The binder covers a largely helical face of a type VII secretion target from Nocardia, where aromatic and aliphatic side chains lie alongside a few charged ones. It is a minibinder of 77 residues.

Target sequence: MPGYLKVEPEQLRAIAKQHELVAANIRKWGEIPNAWLADFQSTYGMIADPVRAALVDYYDRRHDTAERLAAEHERTRDELIAAARALEDADQAGGRQISLVGGFDDETPPGGPTRRAPTDPAAPVGTSPDTPL

Starting binder: SEKEIKFINELIAIVLKYDEDGDEEEFRKKIKKLRKKYYPNDKKEAKKAVKKLIKDFKKNGDDLAERFEEILEVLDP

In silico complex, binder last:
């Protein structure tokens, strides 16, 4: 159940999902058209071989750019997920809500499934293990 | 044709150079010079060759086709 002015963990996770999807689209954009490149010499003859080499270099650079840009989105996704976990941990550890800001509707939670609250303080907050580069 | 193939190969080289350095003035200058080299009196034939190339790149779903579409305006402003 989302809050009214507060950044809720589920909102952060939703934005993280958007970054994940953008990264996938960027990688698709950066795919190298290997079959088309293989047919290029057949279509344009041996005279075109230096141009084919230049096109291969262009598509290699485009692919590298796509990988770097997608990785940036994945880092943002991971940071948003980490922020969502930190908010969840802070709420559970404090047992406190921000009702002091108050004035919004009731927050009657829907009767959704609840899991045992994970209190995993060993979850590393200060490390990014996915992409050491 | 051999003339068309040579024109297309040099055209692609010009486009890749432009994509690398972003020099639109040099790009337009080289395109006009290339058209005069292979098609001095027939802008329509040069444009037709470029449209075939654009179609090939569009079959691949490749954004590079947009660069070649810019050439059509340079060839026949």
């Amino acid at each position: 159940m989302p809050g009214y002015l507060k950044v809720e963990p589920e909102q952060l996770r939703a934005i993280a999902k958007q970054h994940e999807l953008v990264a996938a689209n960027i990688r698709k954009w950066g795919e190298i058209p290997n079959a088309w490149l293989a047919d290029f010499q057949s279509t344009y003859g041996m005279i075109a071989d230096p141009v084919r080499a230049a096109l291969v270099d262009y598509y290699d650079r485009r692919h590298d750019t796509a990988e770097r840009l997608a990785a940036e989105h994945e880092r943002t996704r991971d940071e948003l997920i980490a922020a969502a976990r930190a908010l969840e941990d802070a709420d559970q550890a404090g047992g406190r809500q921000i009702s002091l800001v108050g004035g919004f509707d009731d927050e009657t939670p829907p009767g959704g499934p609840t899991r045992r609250a994970p209190t995993d303080p060993a979850a590393p907050v200060g490390t990014s293990p996915d992409t050491p580069l | 044709s051999e003339k068309e193939i040579k024109f297309i190969n040099e055209l692609i080289a010009i486009v890749l150079k432009y994509d690398e350095d972003g020099d639109e003035e040099e790009f337009r200058k080289k395109i006009k010079k290339l058209r005069k080299k292979y098609y001095p009196n027939d802008k329509k034939e040069a444009k037709k060759a470029v449209k075939k190339l654009i179609k090939d790149f569009k079959k691949n779903g490749d954004d590079l086709a947009e660069r070649f579409e810019e050439i059509l305006e340079v060839l026949d402003p």

The binder's first helix lies against target F40, V51, A54, L55 and Y58. Its third helix meets P33, W36 and Y44, while the following loop and the start of the fourth helix reach W29, Y58, Y59 and R62.

Every structure and binding change here comes from a prediction model, and none is measured. Each round edits the running best, which is initially the starting binder. Edited positions always belong to the binder.

## Round 1: positions 16 and 64

The edits are L16->T + L64->F. In the first helix, L16 rests against target A54, L55 and Y58, and in the fourth, L64 also meets Y58. Carrying both, the binder is predicted to be weaker than the running best. The model cannot place it reliably, so there are no new contacts to read. Threonine offers less nonpolar surface and phenylalanine needs more room, so either could be responsible.

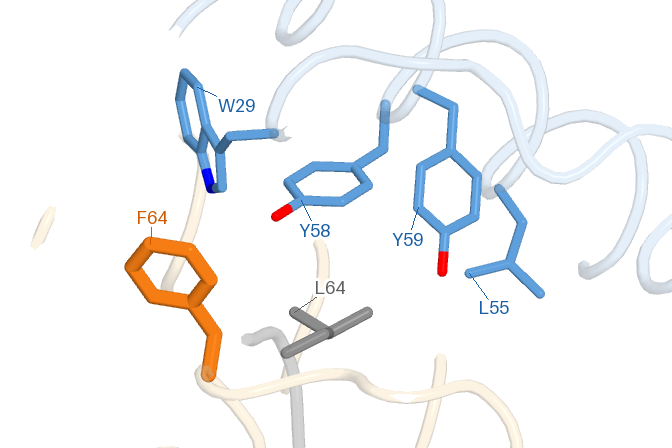
L64->F overlaid on the earlier pose near target W29, L55, Y58 and Y59, with the old side chain gray, the new one orange and target residues blue. These views use one predicted model apiece and draw its polar contacts as dashes; only those that persist from model to model count as bonds in the text.

## Round 2: position 16

L16->M changes only the leucine touching target A54, L55 and Y58. The edit is predicted to impair binding, and the pose is uncertain. Methionine is also hydrophobic, which suggests that shape matters here: a flexible, unbranched chain may fill this spot less well.

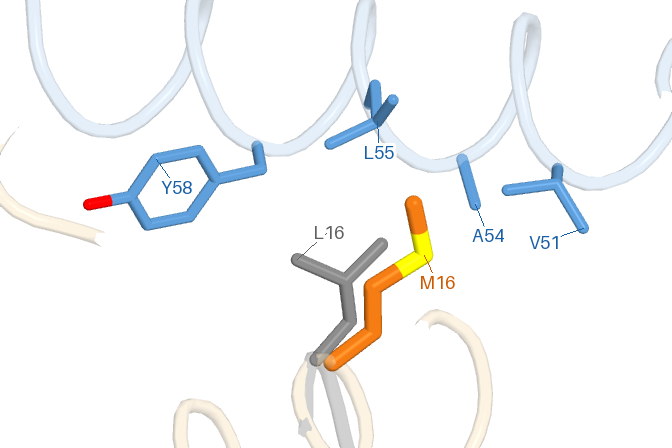
L16->M overlaid on the earlier pose near target V51, A54, L55 and Y58.

## Round 3: position 12

I12->A shortens a first-helix side chain that sits against target F40, V51 and L55. Predicted affinity declines from the running best, and no dependable pose emerges. A methyl group probably leaves much of this hydrophobic patch uncovered.

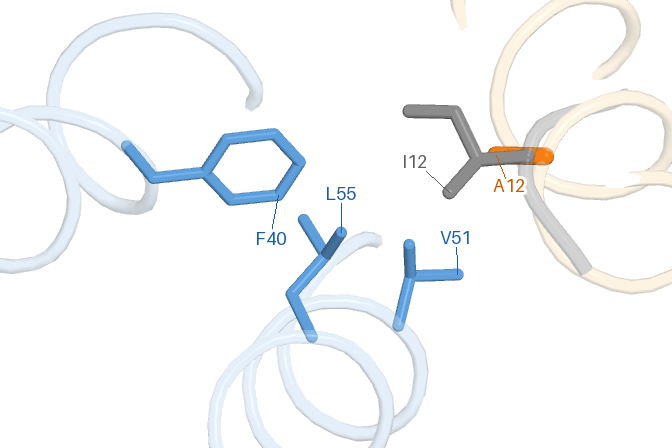
I12->A overlaid on the earlier pose near target F40, V51 and L55.

## Round 4: position 5

I5->F enlarges a residue early in the first helix that only grazes target Y44. The edit seems not to matter for predicted binding. The pose shifts, the ring meets target Y44 and M46, and binder N9 picks up target I47. Extra contacts evidently need not bring a gain, and I5 stays.

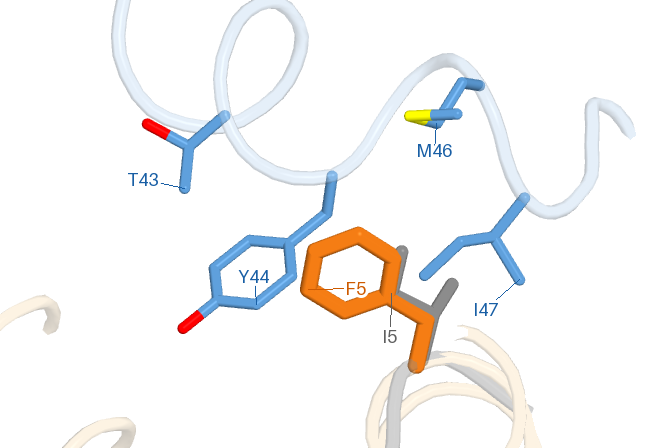
I5->F near target T43, Y44, M46 and I47, with the old binder overlaid on the new pose.

## Round 5: positions 62 and 64

Next comes D62->E + L64->A. Binder D62, in the loop, lies against target Y59, hydrogen-bonds to it and forms a salt bridge with target R62. L64 touches target Y58. Compared with the running best, the pair produces looser predicted binding, with no trustworthy pose. The longer acid may misplace its charge, or alanine may leave Y58 unsupported.

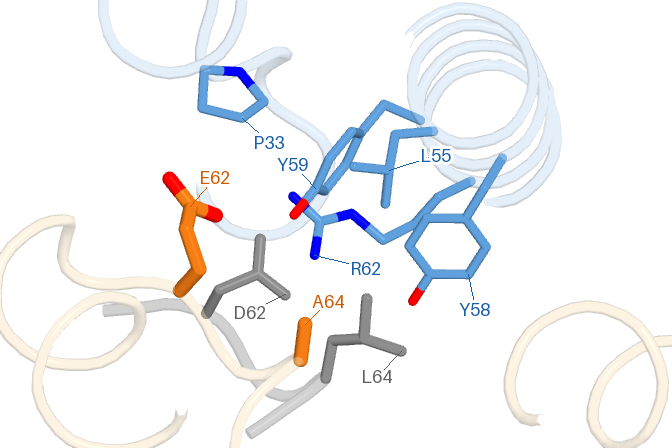
D62->E + L64->A overlaid on the earlier pose near target P33, L55, Y58, Y59 and R62.

## Round 6: positions 12, 16 and 62

I12->V + L16->N + D62->N alters both aliphatic residues flanking target L55, along with the acid that engages target Y59 and R62. The resulting binder is expected to be looser than the running best, and its placement is unresolved. Lost hydrophobic bulk is a plausible cause, though the loop also loses a charge.

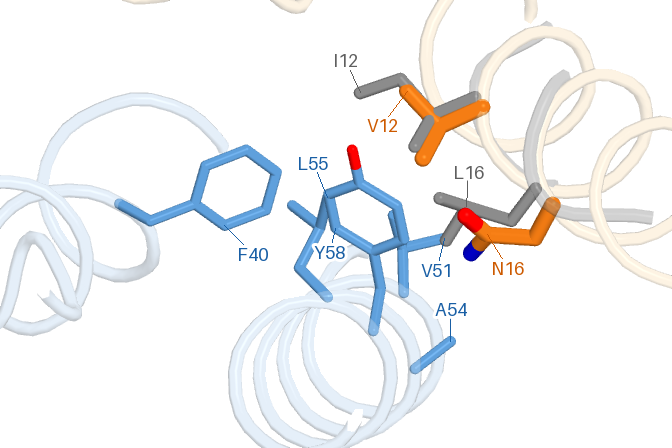
I12->V + L16->N overlaid on the earlier pose near target F40, V51, A54, L55 and Y58.

## Round 7: positions 62 and 64

D62->E + L64->I lengthens the acid beside target Y59 and R62 and moves the branch point of the residue touching target Y58. With these edits, the binder is predicted to be weaker, again without a reliable pose. Glutamate is shared with round 5, but position 64 changes both times, so neither site can be singled out.

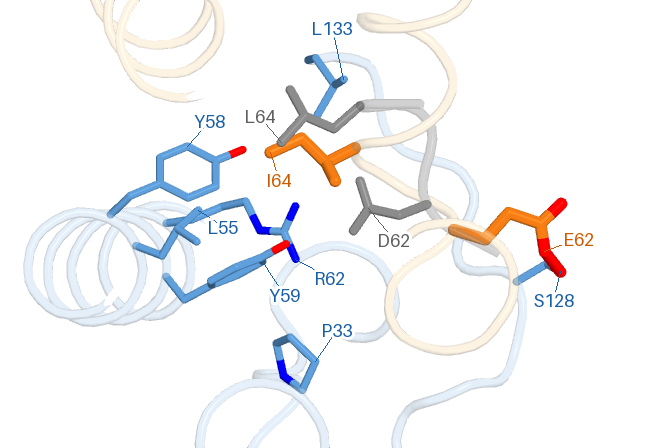
D62->E + L64->I near target P33, L55, Y58, Y59 and R62.

## Round 8: positions 53 and 63

In L53->A + D63->E, the third-helix leucine only brushes target Y44, while the fourth-helix aspartate hydrogen-bonds to target W29. Introduced together, the edits impair predicted binding and leave the pose in doubt. Alanine might loosen the binder's own core, or glutamate might sit less comfortably beside W29.

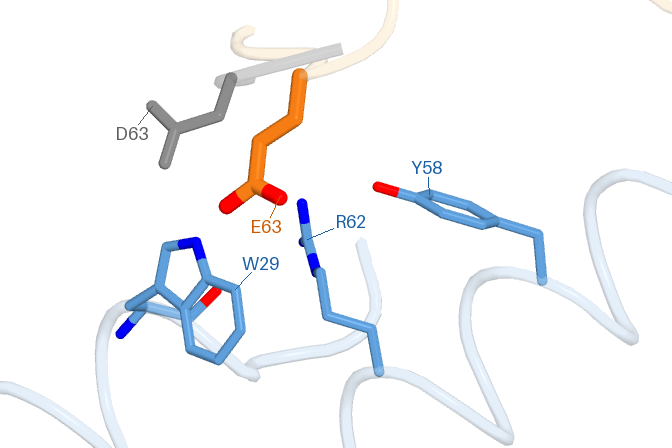
D63->E overlaid on the earlier pose near target W29, Y58 and R62.

## Round 9: position 62

D62->Q replaces the loop's acid, partner to target Y59 and R62, with a longer neutral amide. Predicted affinity improves on the running best, and the edit is carried forward.

The pose shifts. Q62 keeps the hydrogen bond to Y59 and also lies against target P33 and W36. Binder D63 takes over the salt bridge with target R62, and binder K6 meets target I47. Glutamine probably suits these ring-shaped neighbors because it reaches them without bringing a charge along.

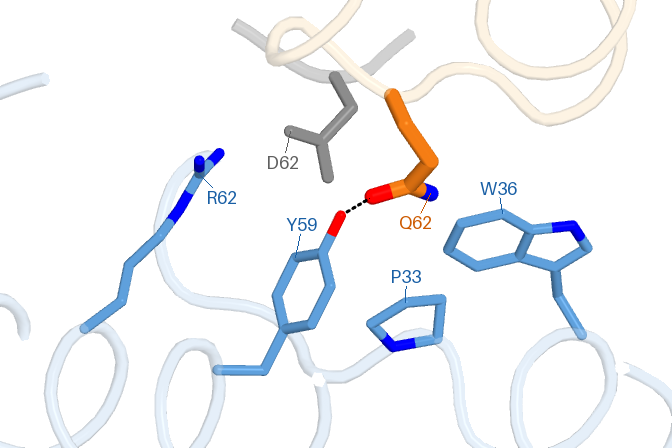
D62->Q near target P33, W36, Y59 and R62.

## Round 10: positions 9, 13 and 16

N9->M + A13->L + L16->I runs along the first helix. N9 touches target A48 and V51, A13 has no consistent partner, and L16 meets target A54, L55 and Y58. In the prediction, the combination helps binding greatly, and it becomes the running best.

M9 adds target F40 and Y44 to its partners, L13 covers V51, and I16 keeps the leucine's contacts. Binder D19 gains a hydrogen bond to Y58, and binder E20 touches Y58 and forms a salt bridge with target R61. Binder I8 and L53 lose contact with Y44. Fuller coverage of the hydrophobic face is the likely explanation, although this round cannot divide the credit.

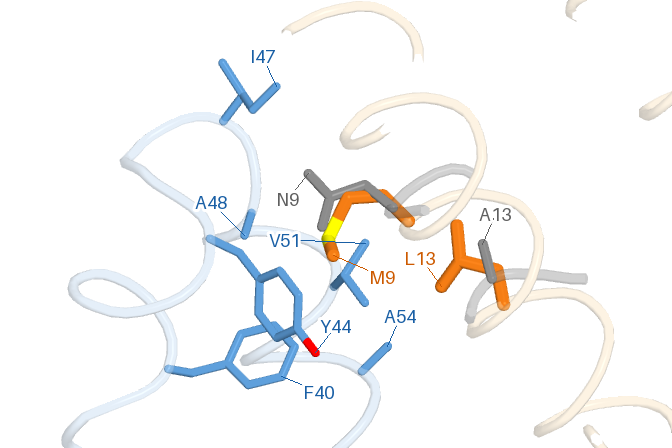
N9->M + A13->L near target F40, Y44, I47, A48, V51 and A54.

## Round 11: position 13

L13->Y puts an aromatic ring in place of the leucine covering target V51. Compared with the running best, it produces looser predicted binding. Tyrosine touches target A54 instead of V51, while binder L53 regains target Y44. The ring may be too long and flat to settle over the valine.

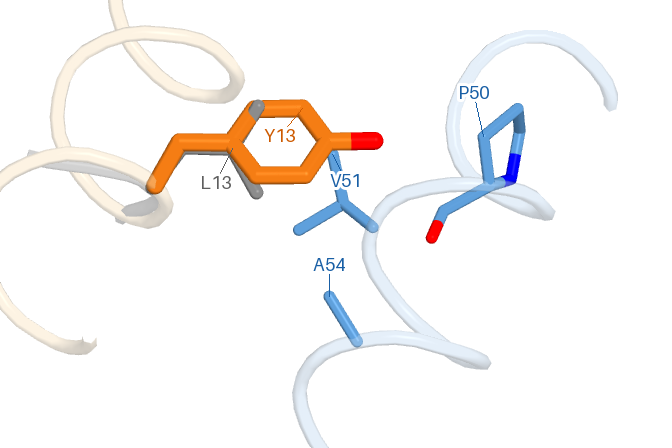
L13->Y near target P50, V51 and A54.

## Round 12: position 9

M9->V shortens the side chain spanning target F40, Y44, A48 and V51. The resulting binder is predicted to hold the target more loosely. Valine keeps A48 and V51 but loses both aromatics, even as binder I8 returns to Y44. This suggests that methionine's reach matters, and that nonpolar character alone is not enough.

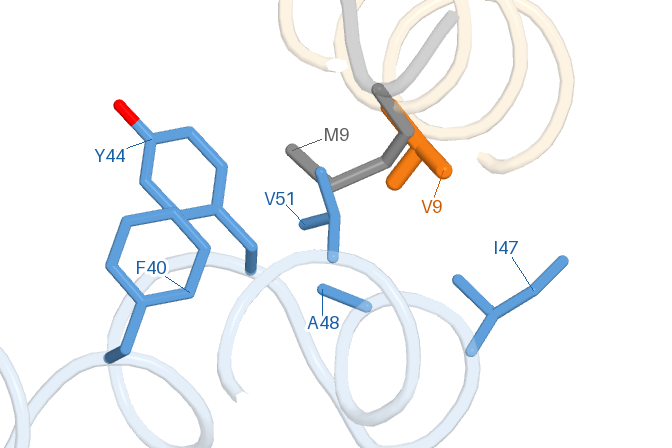
M9->V near target F40, Y44, I47, A48 and V51.

## Round 13: position 62

Q62->W enlarges the loop residue that touches target P33 and W36 and hydrogen-bonds to Y59. Carrying it, the binder is expected to be weaker than the running best. Tryptophan keeps W36 and the bond to Y59, and gains target L55, but leaves P33. Binder D56 also loses its hydrogen bond to target Y44, so the bulky ring may disturb the neighboring fit.

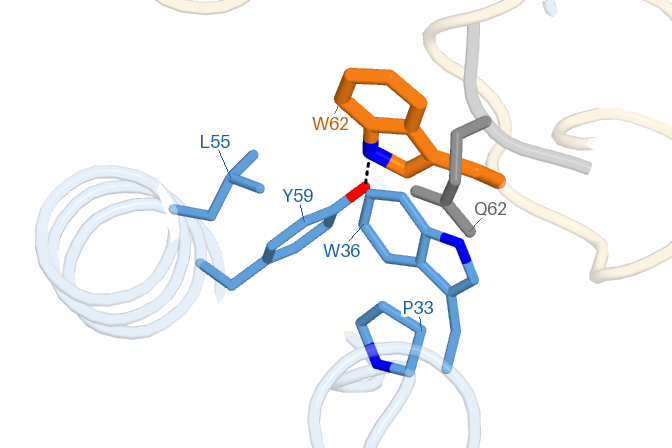
Q62->W near target P33, W36, L55 and Y59.

## Round 14: position 6

K6->R exchanges basic residues at a first-helix position now in only light contact with target I47. The edit has essentially no effect on predicted binding. Arginine lies more fully against I47, but that nonpolar partner offers its charged tip nothing, which may explain the tie. K6 stays.

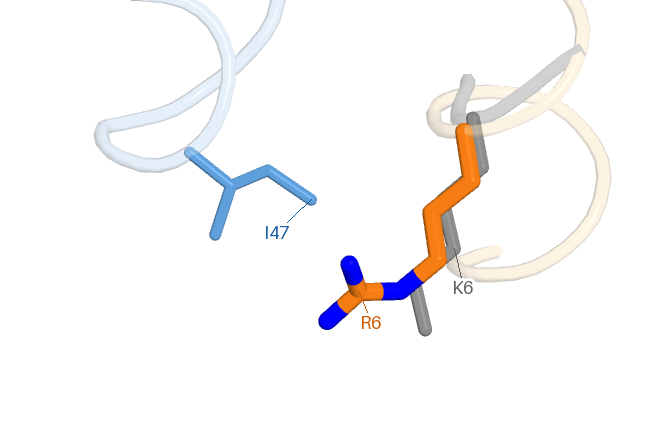
K6->R near target I47.

## Round 15: positions 53 and 63

L53->F + D63->E lengthens two side chains. L53 skims target Y44, and D63 hydrogen-bonds to target W29 and pairs with target R62. Predicted affinity falls below the running best.

F53 and binder I5 now rest on Y44, and E63 keeps both polar links. However, the pose shifts, with binder E20 leaving target Y58 and binder Q62 leaving target W36. Those losses may outweigh the local gains.

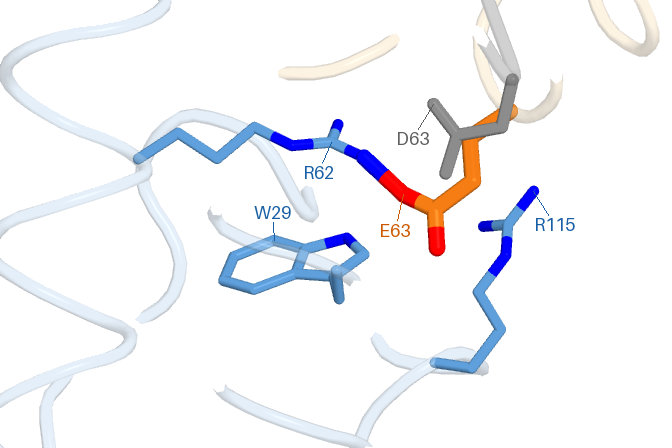
D63->E near target W29, R62 and R115, with the old binder overlaid on the new pose.

## Round 16: position 19

D19->I removes a first-helix acid that touches and hydrogen-bonds to target Y58. The edit seems to make little difference to predicted binding, and D19 stays. Isoleucine meets target Y58 and L133, but binder I16 and E20 slip off Y58. E20 also moves against target R61 and near the like-charged target D57. Gains and losses may roughly cancel.

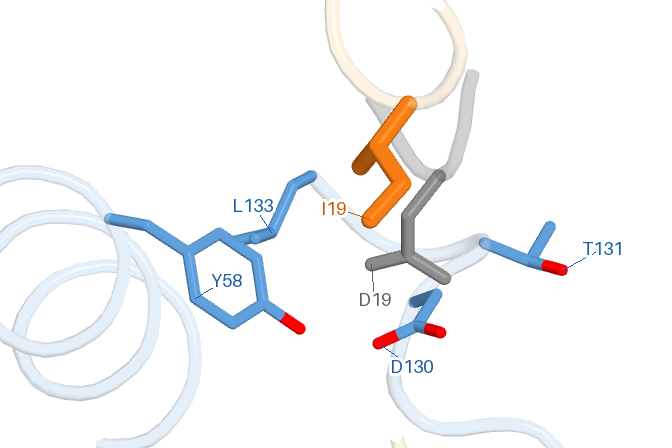
D19->I near target Y58, D130, T131 and L133.

## Round 17: positions 12, 16 and 63

The edits are I12->M + I16->L + D63->L. I12 touches target V51 and L55, I16 touches target A54, L55 and Y58, and D63 makes polar links to target W29 and R62. Together they produce far looser predicted binding than the running best.

M12 leaves L55 for target F40 and Y44, while L16 keeps the same partners. L63 still touches W29 and R62 but can form neither a hydrogen bond nor a salt bridge. Elsewhere, binder D56 gains a hydrogen bond to target W36 and binder E20 loses Y58. The missing polar links are a plausible cause, though any of the edits may contribute.

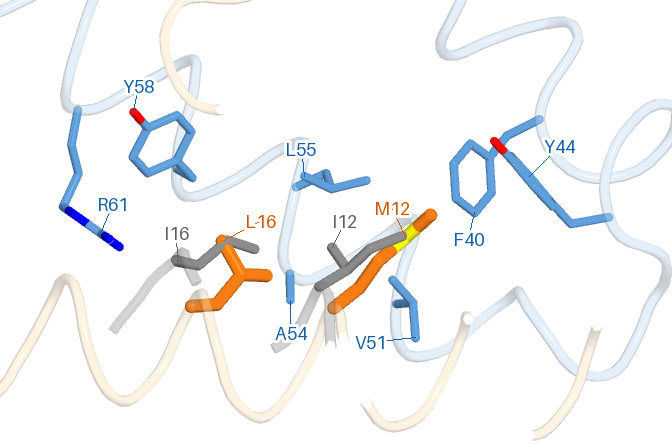
I12->M + I16->L near target F40, Y44, V51, A54, L55 and Y58.

## Round 18: positions 8 and 56

I8->K + D56->Y changes two neighbors of target Y44. I8 grazes it from the first helix, and D56 hydrogen-bonds to it from the third. The resulting binder is predicted to be tighter than the running best, and both edits are kept.

K8 remains marginal, whereas Y56 nestles among target W36, F40, T43 and Y44 and hydrogen-bonds to W36. Binder I5 moves from target I47 to Y44. The contacts point toward tyrosine, whose ring and hydroxyl suit this aromatic cluster, but neither edit is tested alone.

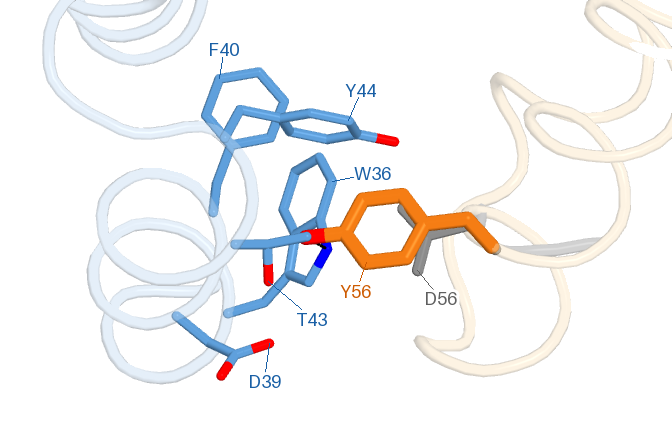
D56->Y near target W36, D39, F40, T43 and Y44.

## Round 19: positions 16 and 67

In I16->L + R67->I, the isoleucine touches target A54, L55 and Y58, while the fourth-helix arginine has no lasting target contact. The pair is predicted to weaken binding relative to the running best. L16 keeps the same partners and I67 finds none, so the contacts do not explain the result.

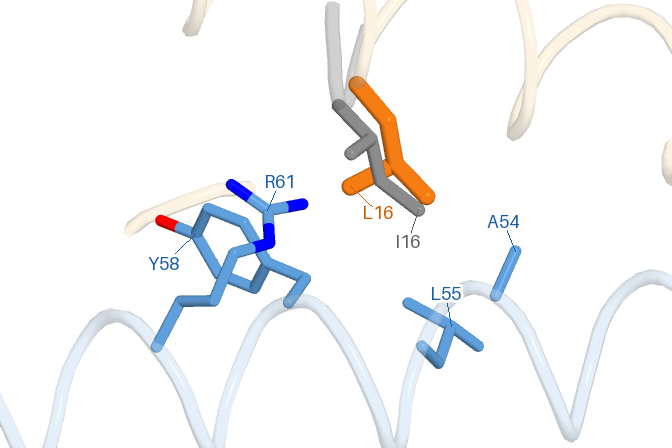
I16->L near target A54, L55, Y58 and R61.

## The resulting design

The best design overall comes from round 18 and carries I8->K + N9->M + A13->L + L16->I + D56->Y + D62->Q. It is predicted to bind far better than the starting binder, and the model is confident in its interface.

Final binder: SEKEIKFKMELILIVIKYDEDGDEEEFRKKIKKLRKKYYPNDKKEAKKAVKKLIKYFKKNGQDLAERFEEILEVLDP

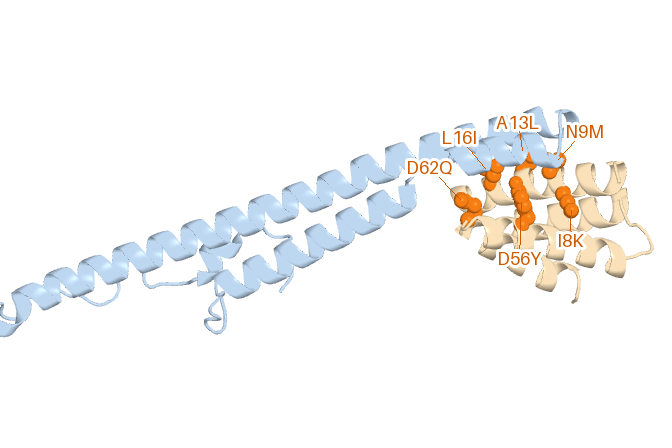
The final complex, with the target pale blue, the binder pale orange and side chains that differ from the start as orange spheres.

## What this target wants

The predictions favor a hydrophobic stripe along the binder's first helix. Position 9 needs a long side chain, such as methionine, to reach target F40 and Y44. Isoleucine at 12 covers target F40, V51 and L55, and leucine at 13 adds to the cover on V51. Position 16 favors a branched aliphatic residue against target A54, L55 and Y58, although isoleucine's edge over leucine is never isolated.

Around target W36, the favored design combines packing with hydrogen bonding. It has tyrosine at 56, supported by binder F57 and N60, and glutamine at 62 reaching target P33 and Y59. It also keeps binder L64 against target Y58 and two salt bridges, from binder D63 to target R62 and from binder E20 to target R61.

The predictions argue against shortening 9 or 12, and against tyrosine at 13, methionine at 16 or tryptophan at 62. Changes at 63 and 64 appear only in unfavorable combinations, so they call for caution. Positions 5, 6 and 19 tolerate the substitutions tried, but their added contacts bring no predicted gain.